Student: A lone tryptophan sits in a loop at the edge of this site. The target is a DUF35 domain-containing protein from a Rhodobiaceae bacterium, possibly just one domain of it.

Its sequence is: MDILQVYKCVKCSKETFPQKLICNNCGSIDFIMINSEHAIVEETSIIRHMLGSKDWKPRKIGSVRTNKGVLLTVGLSDEIVSGDKIILFQKDGAILGRKE

The starting design, a 69-residue minibinder, is: HNLWDSLSPKEKKVFRKIYRRYIKRYGISPEDFDNIIKVFKKLVDEFGDDESVLKQFATLLKFLFNFSQ

The two are predicted to dock like this:
């Protein structure tokens, strides 16, 4: 499990996810990856069904916002609700949040 | 009334792309489409490009398909 990395514009320091070709704040094409660990949950919802899956267990998703304002949509553990502080991480290409 | 009817034409255009590309193809139920709209609406409104929203949705699919609970 890895701390989530987002893209920071080297010229104006604006953070974005996913990677952009051109910074929408200043027009630079240069980004570096940085860790972005802390976020607050804004909205949550539950995906209850997957077509073709008999034993699908409902899975919580949510929109979260990092300390620098990056808005992300992530997988969440079931106990997490709107307003919670979470730690972001990556696993198997997915972005996840766990309660802080 | 459902969240779809409250969406602007611009928002609906992006969510139609999500539905065609991912929801129908990858087996997420139509019933859960409102639950997806609830979470993704702010991303659609804040991002200036459909590509960034679609990439975030593709990343979310990895959670939905690759994780046991």
């Amino acid at each position: 499990m890895d701390i989530l990395q987002v893209y920071k514009c080297v010229k104006c320091s604006k953070e974005t996810f996913p990677q952009k070709l051109i910074c929408n704040n200043c027009g630079s094409i240069d980004f570096i990856m940085i860790n972005s660990e802390h976020a607050i949950v804004e909205e949550t919802s539950i995906i209850r069904h997957m077509l073709g899956s008999k034993d699908w267990k409902p899975r919580k998703i949510g929109s979260v916002r990092t300390n620098k304002g990056v808005l992300l949509t992530v997988g969440l553990s079931d106990e997490i609700v709107s307003g919670d502080k979470i730690i972001l991480f990556q696993k198997d290409g997915a972005i996840l949040g766990r309660k802080e | 009334h459902n969240l779809w009817d409250s969406l602007s034409p611009k928002e609906k255009k992006v969510f139609r792309k999500i539905y065609r590309r991912y929801i129908k193809r990858y087996g997420i139920s139509p019933e859960d489409f409102d639950n997806i709209i609830k979470v993704f609406k702010k991303l659609v409104d804040e991002f200036g490009d459909d590509e960034s929203v679609l990439k975030q949705f593709a990343t979310l699919l990895k959670f939905l398909f690759n994780f046991s609970q």

How do they meet?

Tutor: The binder's second and third helices lie across the target's strands and neighbouring loops, including the one bearing Trp56. All structures here are computed, and every verdict on binding comes from prediction rather than measurement. Each mutant is made from, and compared with, the best design so far: the incumbent.

Student: What does p.Asp32Gln do in the binder's second helix?

Tutor: Predicted affinity decreases sharply. Asp32 rests against the target's Ile47 and hydrogen-bonds to the backbone of its Arg48 and His49. With glutamine, the binder cannot be placed reliably. A short, negatively charged side chain probably suits that backbone better than a longer, neutral one.

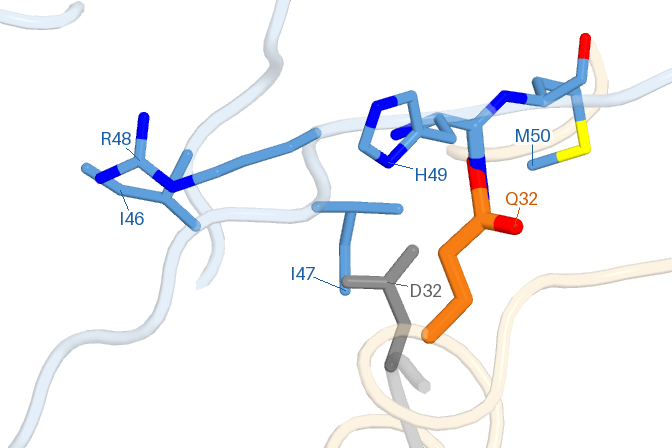
The p.Asp32Gln substitution near the target's Ile47, Arg48 and His49, with the old side chain gray, the new one orange and target residues blue. Each close-up shows one of several predicted models, with close polar atoms joined by dashes; some don't hold up in repeat predictions, and the text doesn't count them.

Student: And p.Leu3Arg, in the opening loop?

Tutor: It scores above the starting design and becomes the incumbent. Neither residue touches the target consistently. Elsewhere, the binder's Lys38 settles against the target's Thr44, while its Gly27 and Ile36 lose contacts. These shifts don't explain the gain.

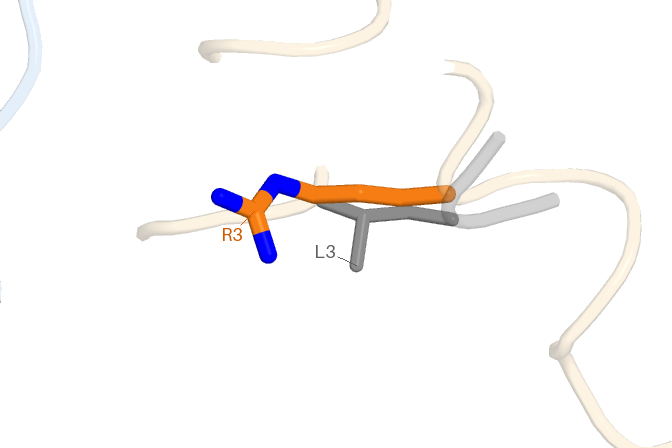
The p.Leu3Arg substitution, with no target residue close enough to draw.

Student: What about p.Tyr26Phe, p.Asp32Trp and p.Asn35Trp together?

Tutor: The modelled interaction gets much weaker. Position 26 still meets the target's Met50, and both tryptophans reach its Ile61. But Asp32's hydrogen bonds vanish, as do Asn35's with the target's Ser45 and Ile46. Extra hydrophobic surface seems a poor trade for those bonds, though the blame can't be divided.

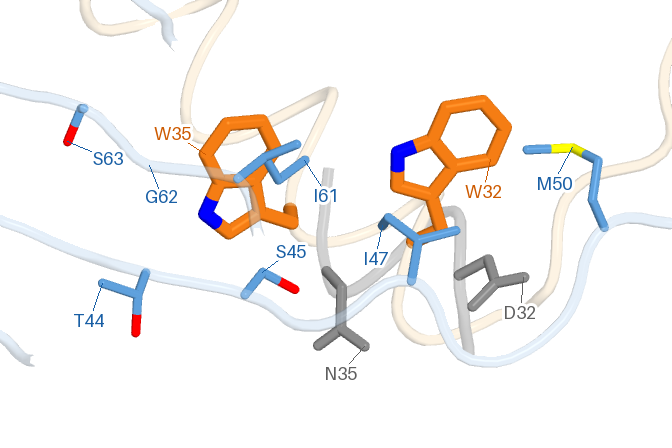
The p.Asn35Trp and p.Asp32Trp substitutions beside the target's Ser45, Ile47 and Ile61.

Student: How does p.Phe57Met fare in the third helix?

Tutor: It scores level with the incumbent, which stays. Neither side chain makes lasting contact with the target, so this exchange of hydrophobic residues has little to alter at the interface.

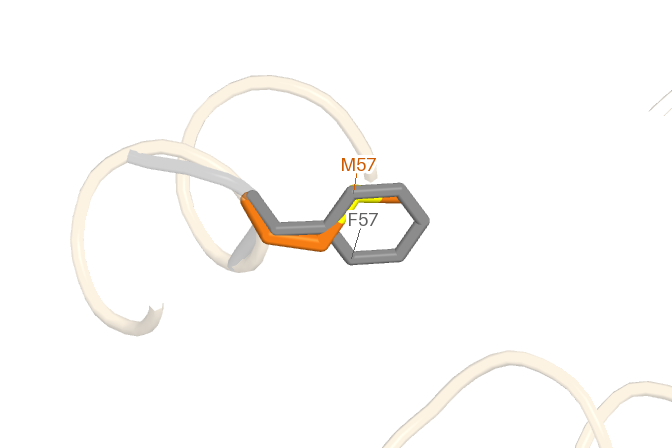
The p.Phe57Met substitution, with no target residue within drawing range.

Student: Suppose we combine p.Lys38Met, p.Phe40Asn and p.Phe63Gln.

Tutor: That mutant scores far below the incumbent and has no dependable docked position. Lys38 normally bonds to the backbone of the target's Thr44, Phe40 covers its Thr73, and Phe63 nestles among its Arg59, Ile61, Gly75 and Leu96. Making both aromatic positions polar plausibly costs hydrophobic burial, but no substitution is isolated.

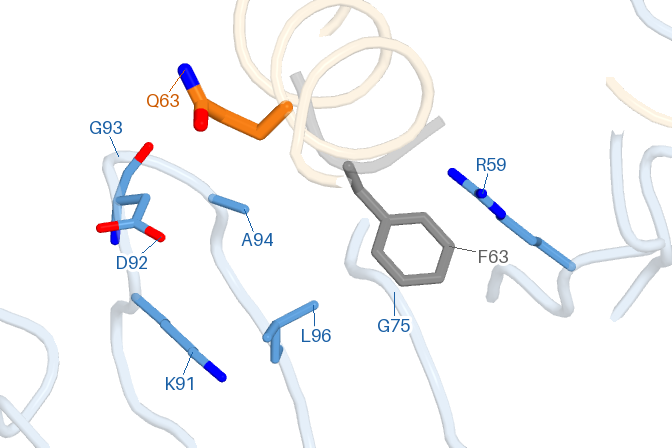
The p.Phe63Gln substitution near the target's Arg59, Gly75 and Leu96.

Student: What happens with p.Phe40Tyr, p.Glu46Gln and p.Leu64Phe?

Tutor: There is a large decrease in predicted affinity. Tyr40 leaves the target's Thr73, and Gln46 trades a salt bridge with its Arg65 for hydrogen bonds to its Glu43 and Ser63. Phe64 stays against the target's Trp56 but loses its Ile47. The binder shifts and its Asp32 lets go, which may matter more than any local change.

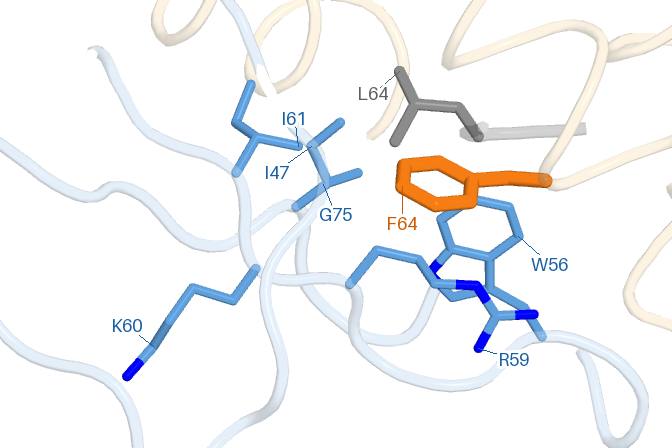
The p.Leu64Phe substitution among the target's Ile47, Trp56, Arg59 and Ile61.

Student: And p.Ile28Phe with p.Phe47Ala and p.Lys55Thr?

Tutor: The modelled interaction gets stronger, and all three pass into the new incumbent. In the loop before the binder's second helix, Ile28 only grazes the target's Leu51, whereas Phe28 lies against its Ile47 and Met50. The binder's Phe47 hardly reaches the target, while Ala47 bonds through its backbone to the target's Lys20. Thr55 keeps the lysine's contact with the target's Pro18. Better hydrophobic coverage and the new bond may both help, but the credit is shared.

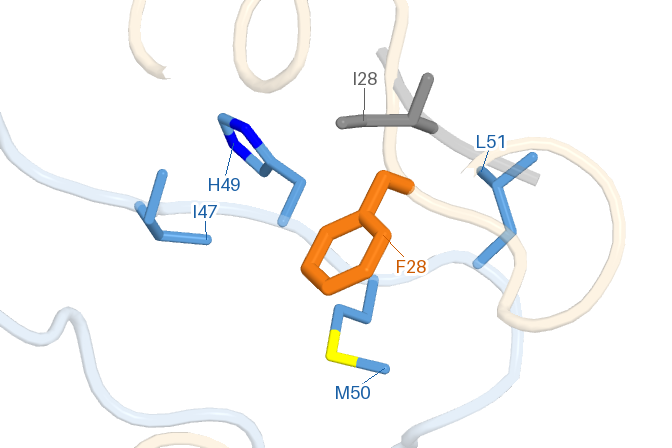
The p.Ile28Phe substitution beside the target's Ile47, Met50 and Leu51.

Student: What does p.Phe63Tyr do?

Tutor: Predicted affinity is essentially unchanged, so phenylalanine stays. Tyrosine keeps the ring's contacts and adds hydrogen bonds to the backbone of the target's Lys60 and Leu76. Those bonds may only repay the cost of taking a hydroxyl out of water.

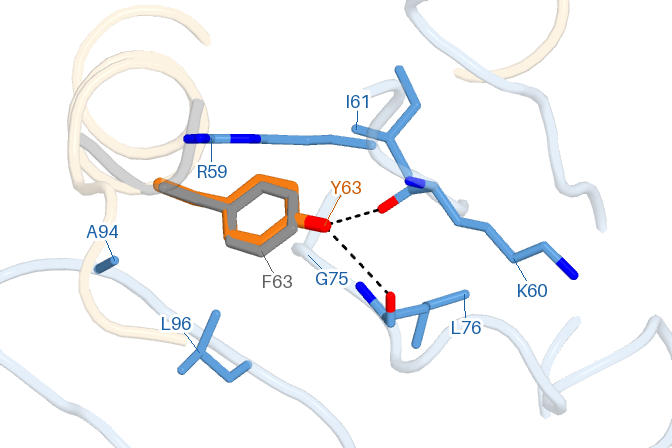
The p.Phe63Tyr substitution among the target's Arg59, Lys60, Ile61, Leu76 and Leu96.

Student: One helical turn earlier, what about p.Thr59Met?

Tutor: The modelled interaction holds steady, and the substitution isn't kept. Threonine touches the target's Ala94 and Ile95, and the longer methionine touches its Phe17 and Ile95. The binder's Gln56 also loses its bond to the Phe17 backbone, so gains and losses may cancel.

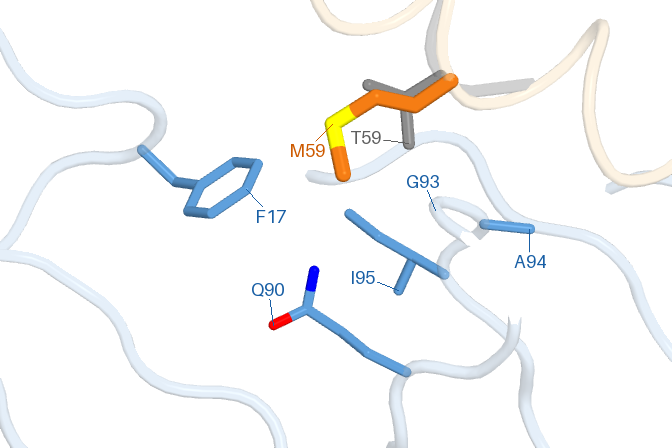
The p.Thr59Met substitution near the target's Phe17, Ala94 and Ile95.

Student: How do p.Ile23Val, p.Phe63Tyr and p.Asn66Phe fare together?

Tutor: They score about the same as the incumbent, which remains. Position 23, in the first helix, has no regular target contact either way. Tyr63 makes its extra backbone bonds again, and Phe66 gives up only the asparagine's faint touch on the target's Asp92.

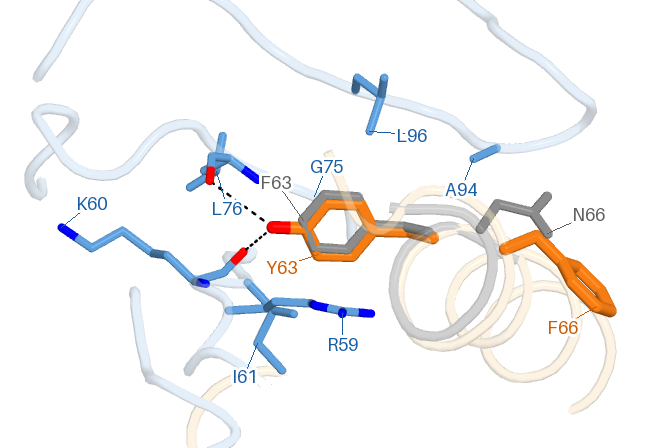
The p.Phe63Tyr and p.Asn66Phe substitutions, with the target's Arg59, Lys60, Leu76 and Leu96.

Student: What comes of p.Asp32Met, p.Gln56Tyr and p.Leu64Glu?

Tutor: Predicted affinity decreases steeply, and no trustworthy binding arrangement emerges. Methionine can't reproduce Asp32's hydrogen bonds. Gln56 bonds to the backbone of the target's Phe17, Leu71 and Thr73, a pattern tyrosine is unlikely to match. Glutamate brings a charge where Leu64 meets the target's hydrophobic Ile47 and Trp56. Any of these could be responsible.

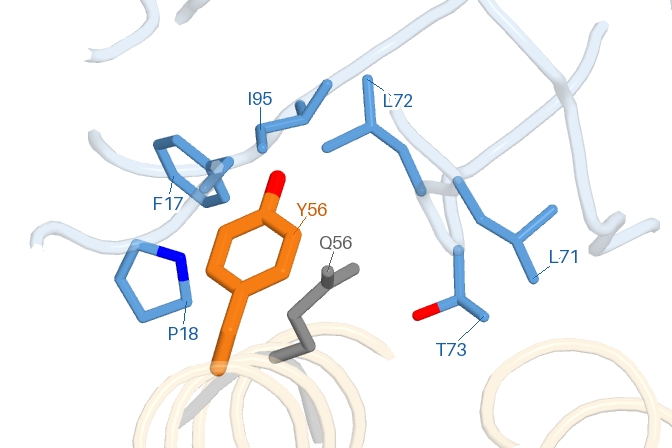
The p.Gln56Tyr substitution, laid onto the earlier design's pose, near the target's Phe17, Leu71 and Thr73.

Student: And p.Lys62Thr in the third helix?

Tutor: Predicted affinity hardly moves, so the lysine stays. Both residues lean on the target's Gly93 and Ala94, suggesting that this contact needs neither length nor charge.

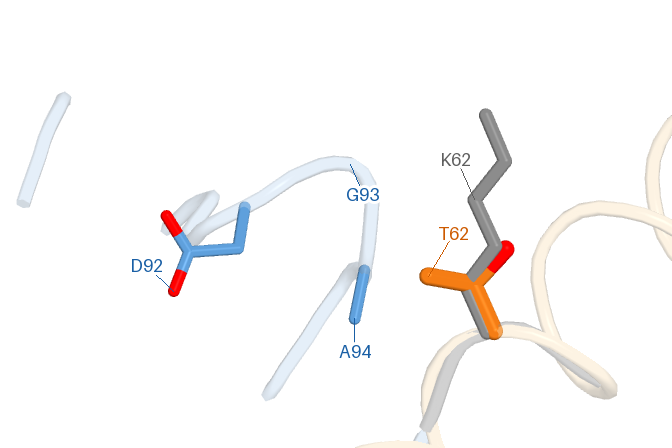
The p.Lys62Thr substitution beside the target's Asp92, Gly93 and Ala94.

Student: What about p.Val39Ala, p.Glu46Pro and p.Leu60His?

Tutor: This mutant scores far below the incumbent. Val39 fits among the target's Thr44, Ser45, Ile61, Gly62, Ser63 and Thr73, and alanine loses most of that contact. Proline removes the salt bridge to the target's Arg65 and may distort the helix. His60 bonds to the backbone of the target's Thr73 but loses the leucine's contact with its Ile61. The binder's Ala47 and Asp49 also release the target's Lys20, leaving no single culprit.

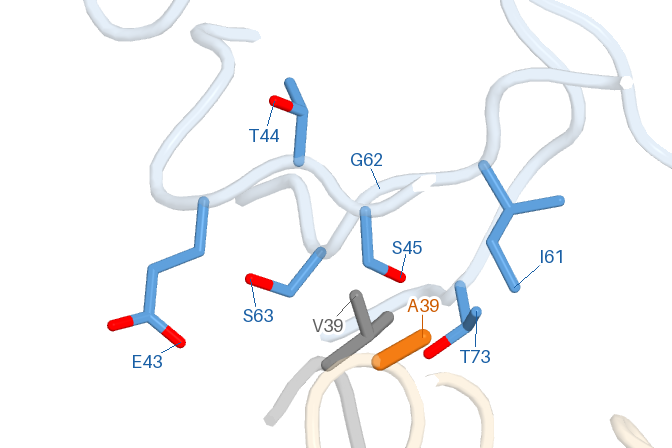
The p.Val39Ala substitution facing the target's Thr44, Ser45, Ile61, Ser63 and Thr73.

Student: How does p.Asn66Phe do alone?

Tutor: It ties with the incumbent and is set aside. Asparagine just brushes the target's Asp92, and phenylalanine finds no stable partner, so this position seems peripheral.

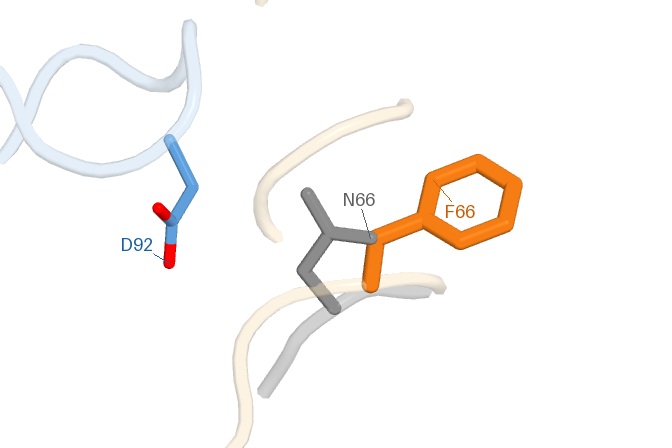
The p.Asn66Phe substitution near the target's Asp92.

Student: And p.Ile36Met, in the second helix?

Tutor: The modelled interaction is no stronger or weaker, and isoleucine stays. Both side chains touch the target's Ile47, which apparently accepts a branched or a flexible hydrophobic neighbour.

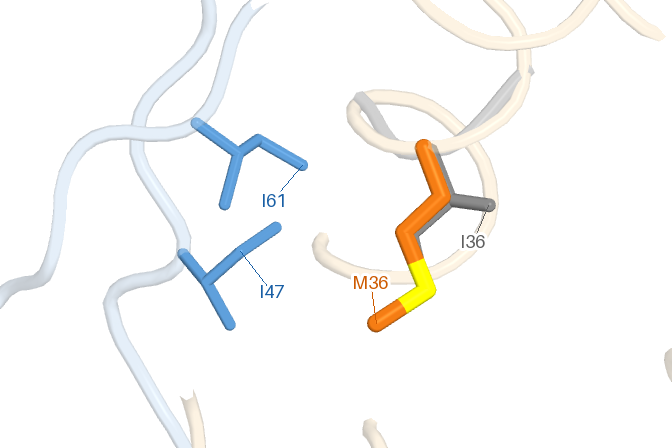
The p.Ile36Met substitution near the target's Ile47 and Ile61.

Student: What does p.Tyr26Met do in the first helix?

Tutor: It leaves predicted affinity about where it is, and isn't carried forward. Either residue only skims the target's Met50, so the ring probably contributes little there.

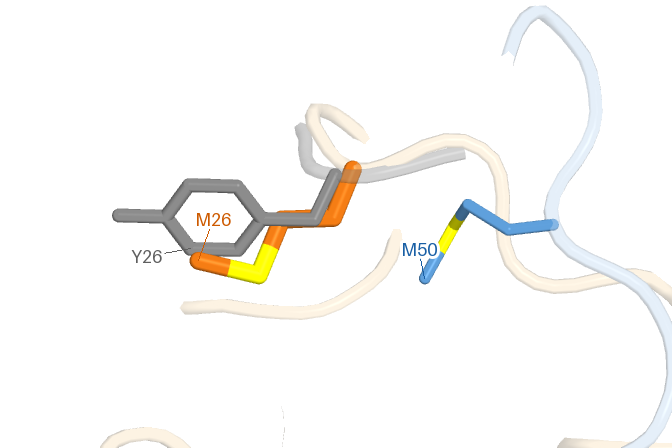
The p.Tyr26Met substitution beside the target's Met50.

Student: Suppose we combine p.Lys62Thr, p.Phe63Tyr and p.Phe67Asn.

Tutor: The mutant scores on a par with the incumbent and doesn't replace it. Thr62 keeps its neighbours, and Tyr63 bonds to the target's Arg59 as well as its Lys60 and Leu76. Asn67 gives up the phenylalanine's contacts with the target's Lys91 and Leu96. That ring looks dispensable, at least in this company.

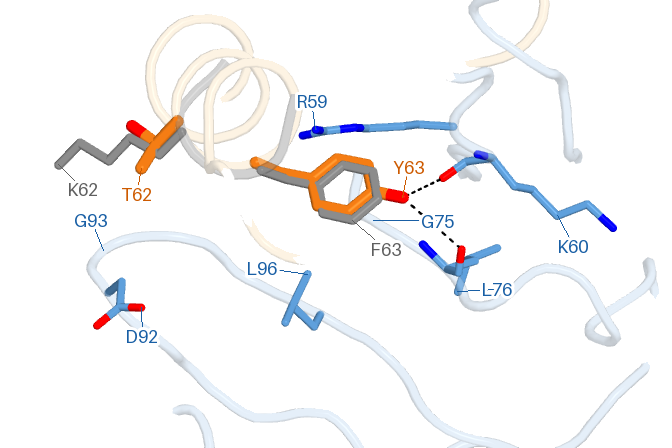
The p.Phe63Tyr and p.Lys62Thr substitutions, with the target's Arg59, Lys60, Leu76 and Gly93.

Student: What happens with p.Val39Phe?

Tutor: Predicted affinity decreases, so valine stays. The ring keeps valine's neighbours and also reaches the target's Glu43. However, the binder's Asn35 and Lys38 lose their hydrogen bonds to the target's Thr44, Ser45 and Ile46. The extra bulk probably props the helix away from that strand.

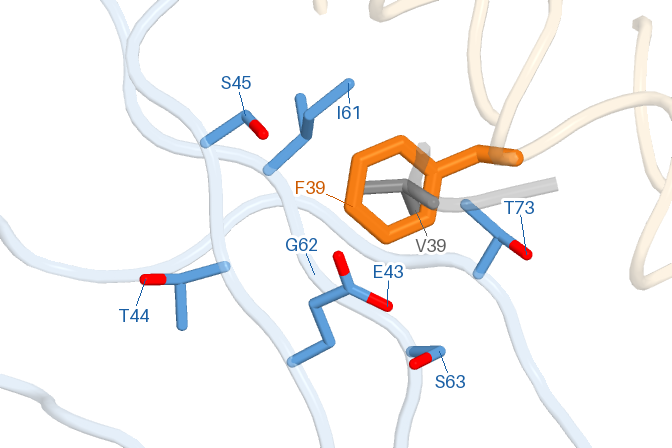
The p.Val39Phe substitution among the target's Glu43, Thr44, Ser45, Ile61 and Thr73.

Student: Which design is best overall?

Tutor: The one carrying p.Leu3Arg, p.Ile28Phe, p.Phe47Ala and p.Lys55Thr. It scores far above the start, and its interface is predicted with confidence.

Its sequence is: HNRWDSLSPKEKKVFRKIYRRYIKRYGFSPEDFDNIIKVFKKLVDEAGDDESVLTQFATLLKFLFNFSQ

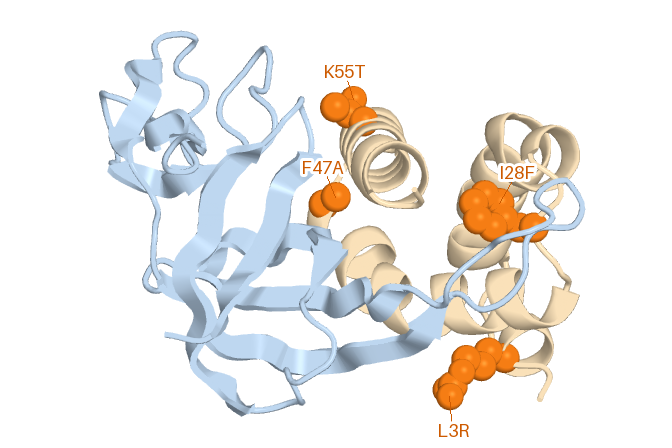
The final complex, with the target pale blue, the binder pale orange and the side chains that differ from the start as orange spheres.

Student: So what does this target want from a binder?

Tutor: The predictions favor polar side chains that meet its exposed backbone, alongside well-fitted hydrophobic ones. On the binder, the clearest case is Asp32, bonded to the target's Arg48 and His49. Asn35, Lys38 and Gln56 play similar roles, though none is changed alone.

For hydrophobic contact, they favor a compact valine at binder position 39, phenylalanine or tyrosine at 63, and isoleucine or methionine at 36. Support for Phe28, Phe40, Leu60 and Leu64 comes from combined substitutions, so it is less certain. The best design also pairs its Glu46 and Asp49 with the target's Arg65 and Lys20. Binder positions 26, 57, 59, 62 and 66 tolerate the alternatives tried.

The predictions argue against replacing Asp32 or enlarging Val39 and, more tentatively, against shrinking Val39 or putting polar or charged residues in place of the central hydrophobic ones. They favor keeping the hydrogen bonds to the target's backbone over adding bulk that displaces them.